Scientist: The target is Dinitrogenase iron-molybdenum cofactor, from Peptococcaceae.

Target sequence: MAVSTGKRDLSGLVDDRFGRCPYFMLCDSDDVEGTAEWKDNPALASTGGAGIAAGEFLDREKVKVLITGSLGPNALRVVQASGVSAFSAPESMTVLESTRAWAKGSLSPITVAGQAHAGER

Starting minibinder: HLSEEELLDRLKEMIREFLRAFREEGEELTEEEKKERFQEAFLFFRFLMRKLRERGGLGEELRKAIRRFLRFFLAFYGRHEEFSEFIEALL

Predicted starting complex, target first:
């Protein structure tokens, strides 16, 4: 499982920017607090295609579930091609809260691209 | 994981979208925006190629689709050293 976030802490908020978020929290969905790891988002070094680069990173990490605020159209293509199940959480949720909401089935799947920020296509 | 057929369909879709974007938006794009679109197409192509290699190689239909895409790509952007190295690795 991966969650986009701006802070290296379970109390950090979900980040709306999948391709441009500072960090991903990676974990086993069965033990979030016991397995949480923090990864720098390698896509931040990309001059273009940040959503694709972030999606490729999650595919290489063998991620099956993604929680983020939104996905741009390019990011959605990669996520779908990887077979990753993506879910939307509001930026008002913490990372930990978002994983609990997912486990309860409270988060909406992302099946349609949201509006990307300018330059994040 | 997607099948070879599904990956081939995704590759064809990517090529169609790339061509449509340049026909419909090309006159309005700056050189920087064109480079960004190129980088997006290249990164997604590289990703799809990696997924296909994980399946143990490239089928003949997929090789044909790749050659068609590469001919188009070279015609639009000329030679690019990074791209030439990638082509050599495929051939």
């Amino acid at each position: 499982m991966a969650v986009s976030t701006g802070k290296r802490d379970l109390s950090g908020l979900v980040d709306d920017r999948f391709g441009r978020c500072p960090y991903f929290m990676l974990c086993d969905s069965d033990d979030v607090e016991g397995t949480a790891e923090w990864k720098d988002n390698p896509a931040l070094a990309s001059t273009g295609g940040a959503g694709i680069a972030a999606g490729e990173f999650l595919d290489r990490e063998k991620v099956k579930v993604l929680i983020t605020g939104s996905l741009g159209p390019n990011a959605l293509r990669v996520v779908q091609a990887s077979g990753v199940s993506a879910f939307s959480a509001p930026e008002s949720m913490t990372v930990l809260e978002s994983t609990r909401a997912w486990a309860k089935g409270s988060l909406s799947p992302i099946t349609v691209a949201g509006q990307a920020h300018a330059g994040e296509r | 994981h997607l099948s070879e057929e599904e990956l081939l369909d995704r590759l064809k879709e990517m090529i169609r979208e790339f061509l449509r974007a340049f026909r419909e938006e090309g006159e309005e794009l700056t050189e920087e925006e064109k480079k960004e679109r190129f980088q997006e197409a290249f990164l997604f192509f590289r990703f799809l190629m990696r997924k296909l290699r994980e399946r143990g190689g490239l089928g003949e239909e997929l090789r044909k689709a790749i050659r068609r895409f590469l001919r188009f790509f070279l015609a639009f952007y000329g030679r690019h050293e990074e791209f030439s190295e990638f082509i050599e690795a495929l051939l």

Every structure and outcome here is computed by a prediction model, and none is a binding measurement.

What happens to the first mutant, with R37N and Q39K in the binder?

Colleague: It scores below the starting design, which remains the running best. In the start, both residues sit on helix 2, with R37 against the target's R121 despite their like charges, and Q39 against the target's G48. The mutant has no reliable placement on the target, so its contacts can't be read and neither edit can be singled out.

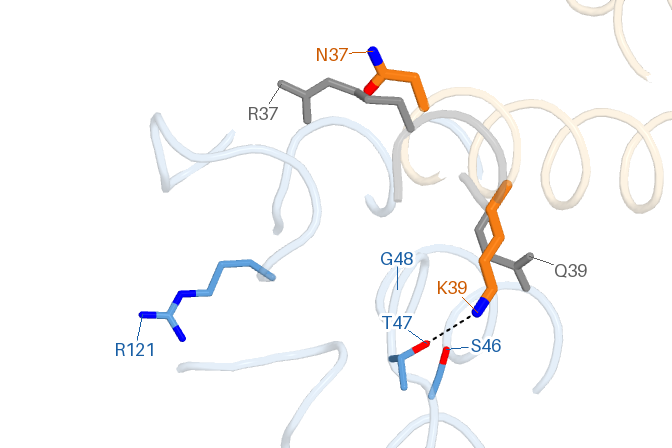
Binder edits Q39K and R37N near target S46, T47, G48 and R121, with old side chains in gray, new ones in orange and target residues in blue. Only one of the repeated predictions is pictured each time, with dashes for its possible hydrogen bonds; a bond that most other predictions lack is treated as absent in the text.

Scientist: How about E36V with R50E?

Colleague: The modelled interaction gets much weaker. On helix 2, E36 only grazes the target's G119, but R50 forms salt bridges with the target's E56 and D59. A glutamate there would face those acids with their own charge. That repulsion is a plausible cause, though the edits come together and the mutant's pose is uncertain.

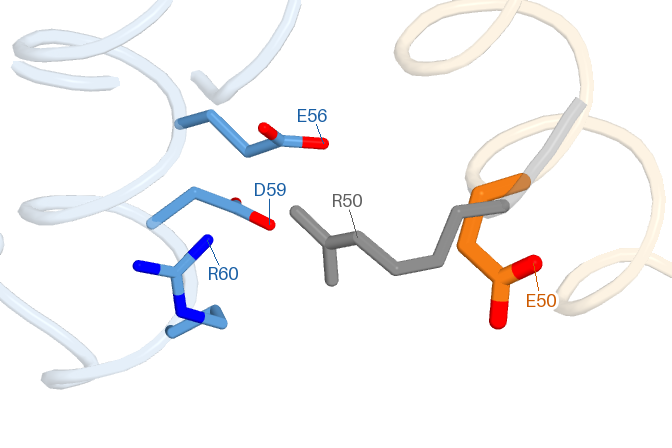
Binder edit R50E beside target E56, D59 and R60.

Scientist: What does R10M do?

Colleague: It is expected to help, and becomes the running best. On helix 1, R10 only brushes the target's R77, Q80 and A81, whereas methionine settles against R77 and A81. An uncharged, flexible side chain probably suits alanine's methyl group and the carbon stem of arginine, without bringing another positive charge near R77.

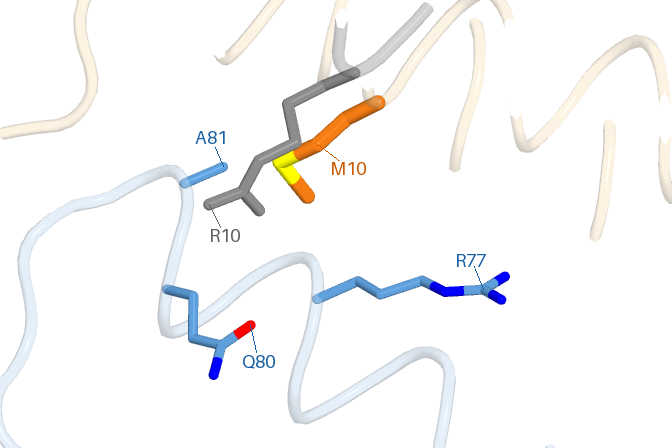
Binder edit R10M with target R77, Q80 and A81.

Scientist: And R37K, on top of that?

Colleague: It scores level with the running best and isn't kept. The binder's R37 lies near the target's similarly charged R121, while lysine makes no lasting contact. Moving out of reach might be expected to relieve repulsion, but the tie suggests this pairing matters little.

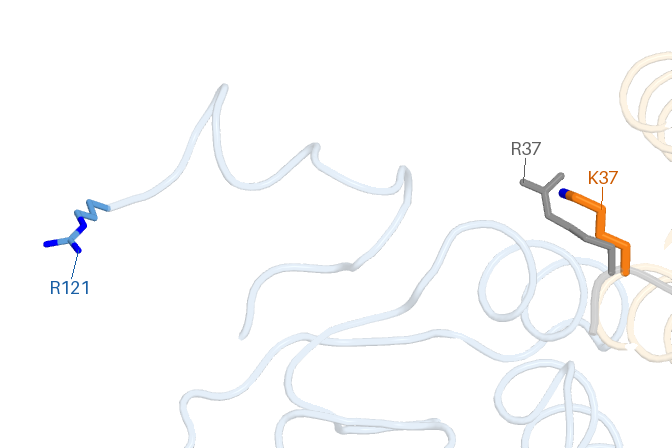
Binder edit R37K near target R121.

Scientist: What about L2A?

Colleague: The modelled interaction is essentially unchanged, so leucine stays. From the loop at the binder's N-terminus, L2 rests on the target's Q80 and A81. The smaller alanine still reaches A81, and losing Q80 carries no evident cost.

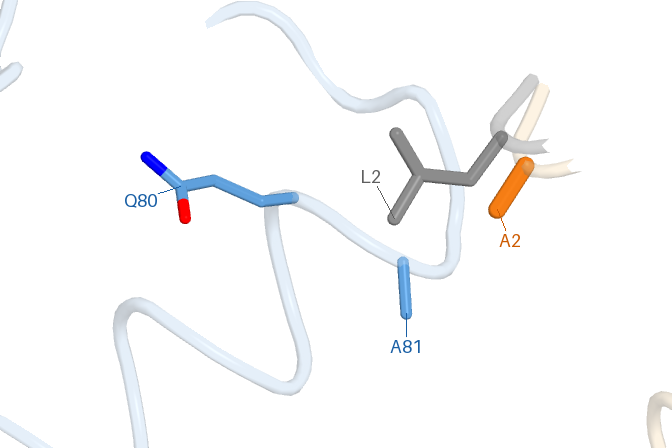
Binder edit L2A with target Q80 and A81.

Scientist: How does a mutant with E13S, E36A and L48E fare?

Colleague: That combination is computed to be unfavorable and is dropped. E13, on helix 1, skims the target's R77. On helix 2, E36 skims the target's T47 and G48, and L48 has no regular partner on the target. Such faint contacts don't explain the loss, and the mutant's placement is unreliable. A charge replacing leucine could disturb the binder's own fold, but that is a guess.

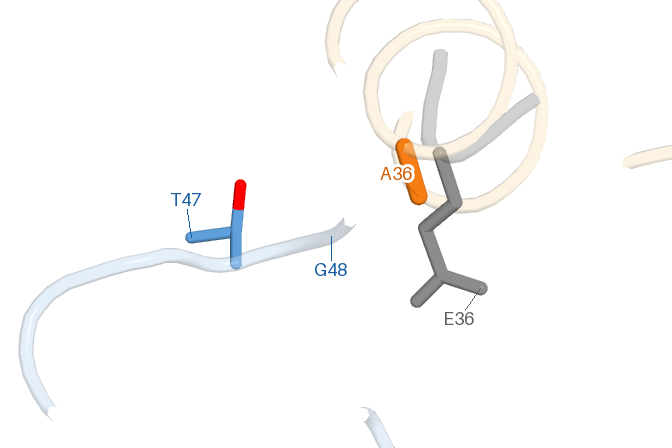
Binder edit E36A near target T47 and G48.

Scientist: What if L43F, F47Y and K51E go in together?

Colleague: They are expected to hurt badly, and the model can't place this mutant with confidence. All three lie along helix 2. In the running best, L43 sits against the target's G49 and I52, F47 against its E56, D59, V78 and A81, and K51 forms a salt bridge with its D59. The edits add bulk, add a polar hydroxyl and reverse a charge, respectively. Crowding or repulsion could be responsible, but their shares can't be separated.

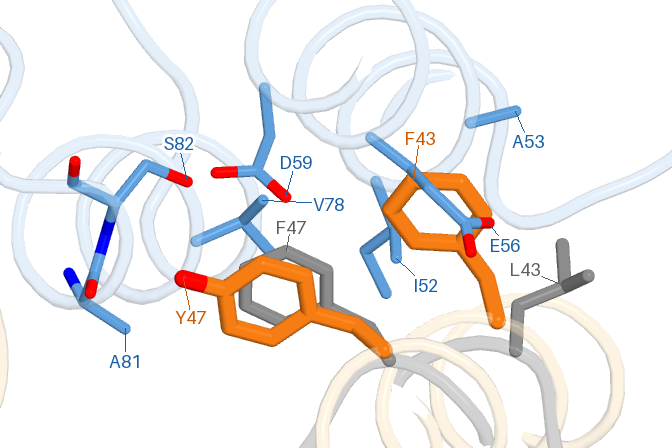
Binder edits L43F and F47Y, laid onto the earlier design's pose, with target I52, A53, E56, D59, V78, A81 and S82.

Scientist: And E17D, E40I and L43V?

Colleague: This mutant scores far below the running best. Before the edits, E17 on helix 1 forms a salt bridge with the target's R77. E40 on helix 2 lies against the target's G49 and R121, with a salt bridge to R121 and a hydrogen bond to N74. Aspartate at 17 and valine at 43 shorten the reach toward the target, while isoleucine at 40 can't make polar bonds with its side chain. Any of these might matter, and there is no trustworthy pose to decide among them.

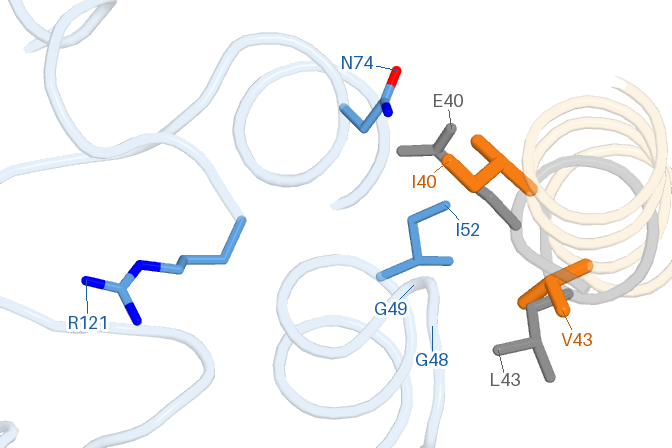
Binder edits E40I and L43V with target G48, G49, I52, N74 and R121.

Scientist: What comes of L7M, E36L and E40G?

Colleague: Together they are computed to be strongly unfavorable, again with no dependable pose. L7, on helix 1, is only just in touch with the target's A81, and E36 is similarly peripheral. Glycine removes the binder's side chain at 40 altogether and tends to destabilize a helix. That makes it a suspect, although this mutant doesn't isolate it.

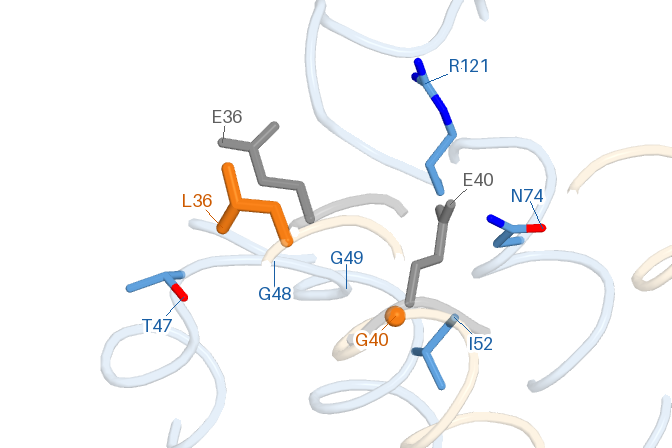
Binder edits E40G and E36L with target T47, G48, G49, I52, N74 and R121.

Scientist: What does E40D do alone?

Colleague: The modelled interaction gets weaker, so glutamate stays. Aspartate keeps the salt bridge to the target's R121, touches its I52 and hydrogen-bonds to the backbone of its G49. However, it no longer bonds to the target's N74 or lies against R121, and the binder's Q39 comes away from the target's G48. Since the charge is the same, I infer that the shorter side chain is the trouble.

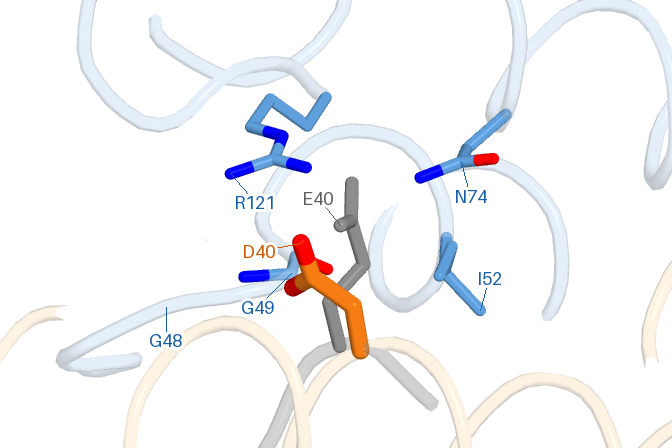
Binder edit E40D with target G48, G49, I52, N74 and R121.

Scientist: How about F44M?

Colleague: This edit is computed to be favorable and joins R10M in the running best. On helix 2, F44 presses against the target's I52, R77 and V78. Methionine keeps these and also reaches the target's N74. Its flexible chain may follow this partly hydrophobic surface better than a rigid ring does.

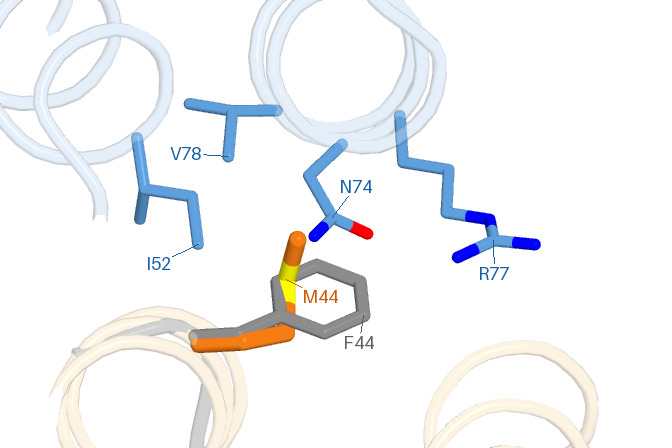
Binder edit F44M with target I52, N74, R77 and V78.

Scientist: And E40R?

Colleague: It is expected to make little difference and isn't carried forward. In the current running best, E40 simply lies against the target's R121, without the earlier salt bridge. Arginine lies against both G49 and R121 of the target, while the binder's M44 loses touch with the target's R77. With a charge reversal tolerated here and aspartate unfavorable earlier, length seems to matter more than charge at 40.

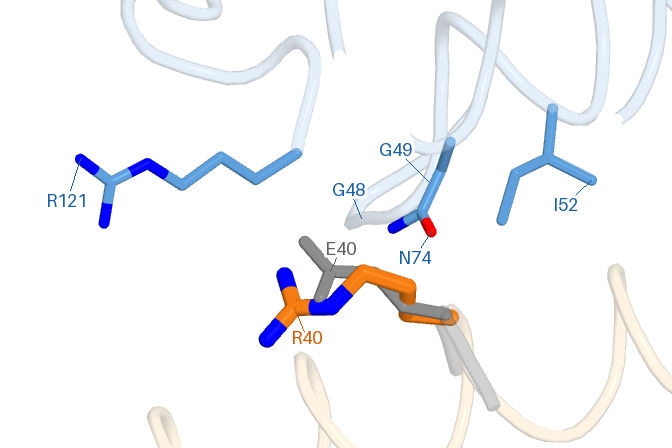
Binder edit E40R with target G48, G49, I52, N74 and R121.

Scientist: What about L11F with G57E?

Colleague: The pair scores about the same as the running best, so neither is kept. Position 11 on helix 1 and position 57 in a loop make no consistent target contact, before or after. Elsewhere, the binder's E36 and E40 gain contact with the target's G48 and G49, respectively, while its L2, M44 and K51 lose packing against Q80, R77 and D59. These shifts may cancel out.

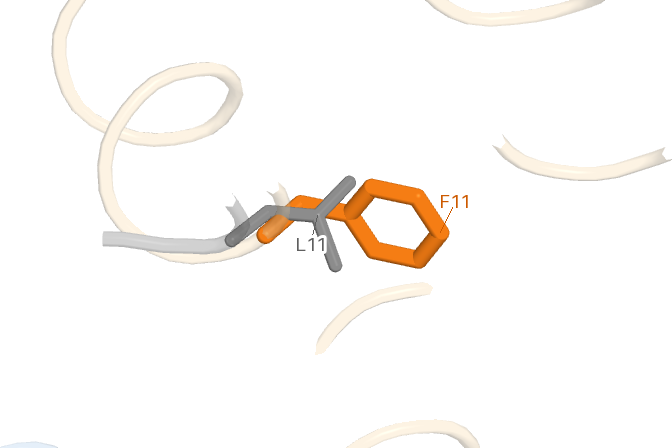
Binder edit L11F, with no target residue close enough to draw.

Scientist: How do H1S and Q39N fare?

Colleague: The modelled interaction gets stronger, and both enter the running best. At the binder's tip, H1 grazes the target's Q80 and G83, and serine does likewise while also grazing A81. Where Q39 merely rests on the target's G48, asparagine hydrogen-bonds to its backbone. The binder's E36 also settles onto the target's T47 and G48, though M44 slips off R77. Glycine leaves its backbone accessible to a short polar side chain, so the new bond is an appealing explanation, but neither edit appears alone.

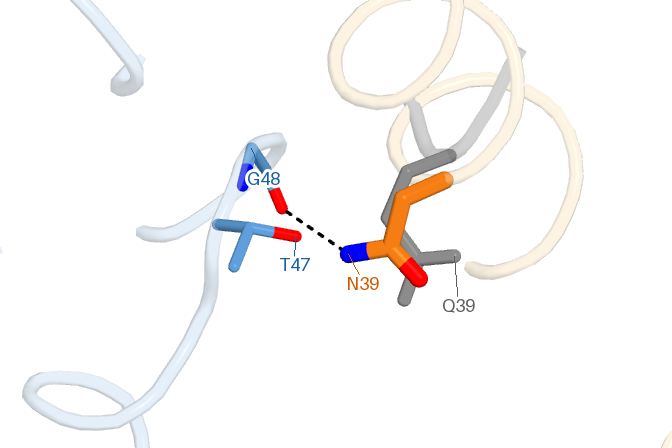
Binder edit Q39N with target T47 and G48.

Scientist: What does R79L do?

Colleague: It is computed to be neutral, and arginine stays. Position 79 is on the binder's helix 4, where neither side chain engages the target, which probably explains why removing the charge does so little.

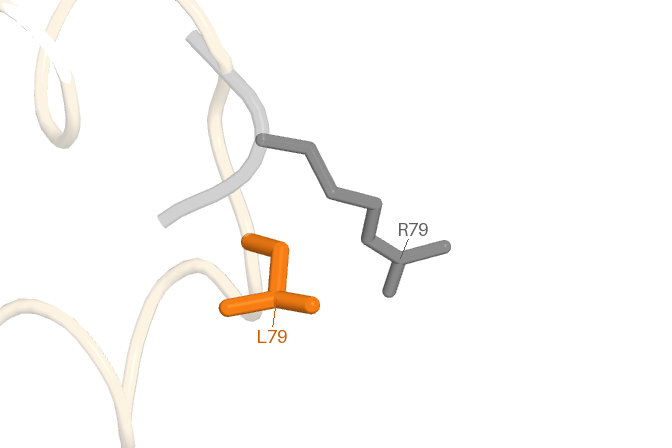
Binder edit R79L, with the old binder laid onto the new pose and no target residue close enough to draw.

Scientist: And M14F?

Colleague: The modelled interaction holds steady, so the running best stands. M14, on helix 1, has no stable target contact, and phenylalanine just reaches the target's N74 and R77. The binder's L7 and R37 gain packing against the target's A81 and R121, respectively, and its E13 gains a salt bridge to R77. Extra contacts evidently don't guarantee a better prediction.

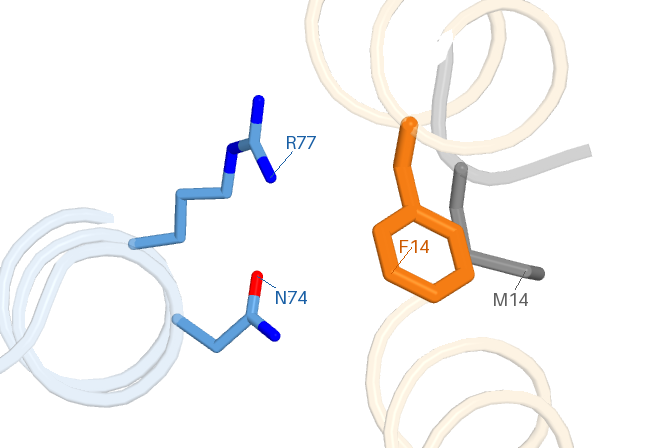
Binder edit M14F near target N74 and R77.

Scientist: What happens with L2F, A21F and F86A?

Colleague: This mutant scores above the running best and replaces it. Like leucine, F2 rests on the target's Q80 and A81, but its backbone now also hydrogen-bonds to that of A81. The ring may hold the loop in a suitable position. Positions 21 on helix 1 and 86 on helix 4 stay clear of the target, and the binder's E36 loses contact with the target's G48. F2 offers the visible gain, but the other edits could act through the fold, so credit belongs to the set.

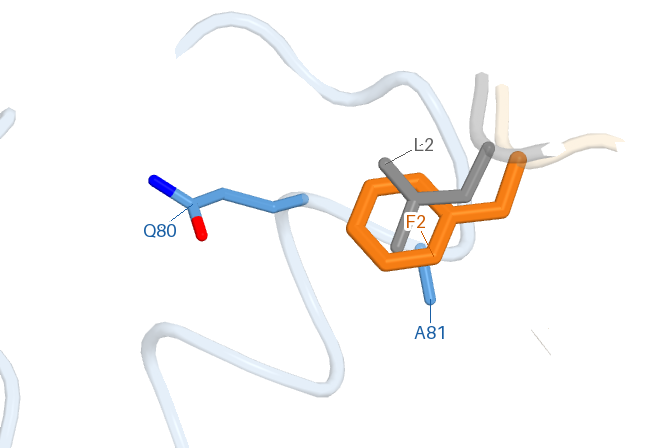
Binder edit L2F with target Q80 and A81.

Scientist: Which design is best overall?

Colleague: That one, carrying H1S, L2F, R10M, A21F, Q39N, F44M and F86A. It scores far above the start, and its interface is predicted with confidence.

Final sequence: SFSEEELLDMLKEMIREFLRFFREEGEELTEEEKKERFNEAFLMFRFLMRKLRERGGLGEELRKAIRRFLRFFLAFYGRHEEFSEAIEALL

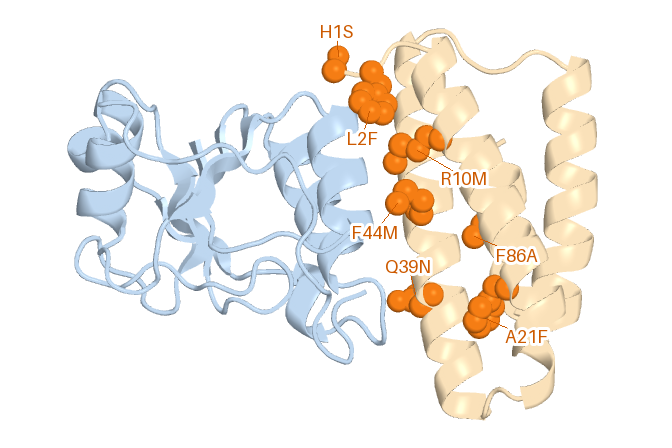
The whole final complex, with the target pale blue, the binder pale orange and side chains that differ from the start as orange spheres.

Scientist: So what does this target want from a binder?

Colleague: The predictions favor an interface carried by the binder's helix 2, with hydrophobic L43, M44 and F47 covering the target's I52, V78 and A81. Beside them, positive R46, R50 and K51 meet the target's acidic E56 and D59, while on helix 1, E17 pairs with the target's R77.

The clearest gains come from methionine at binder positions 10 and 44. A long side chain suits 40, next to the target's R121. Asparagine at 39, bonding to the target's G48 backbone, and phenylalanine at 2, against its Q80 and A81, are favored too, though only as parts of combined edits.

The predictions argue against shortening 40 to aspartate. They also suggest avoiding glycine there, acids at 50 or 51, and reshaping 43 or 47, but those warnings are less certain because each comes from a mutant with several edits.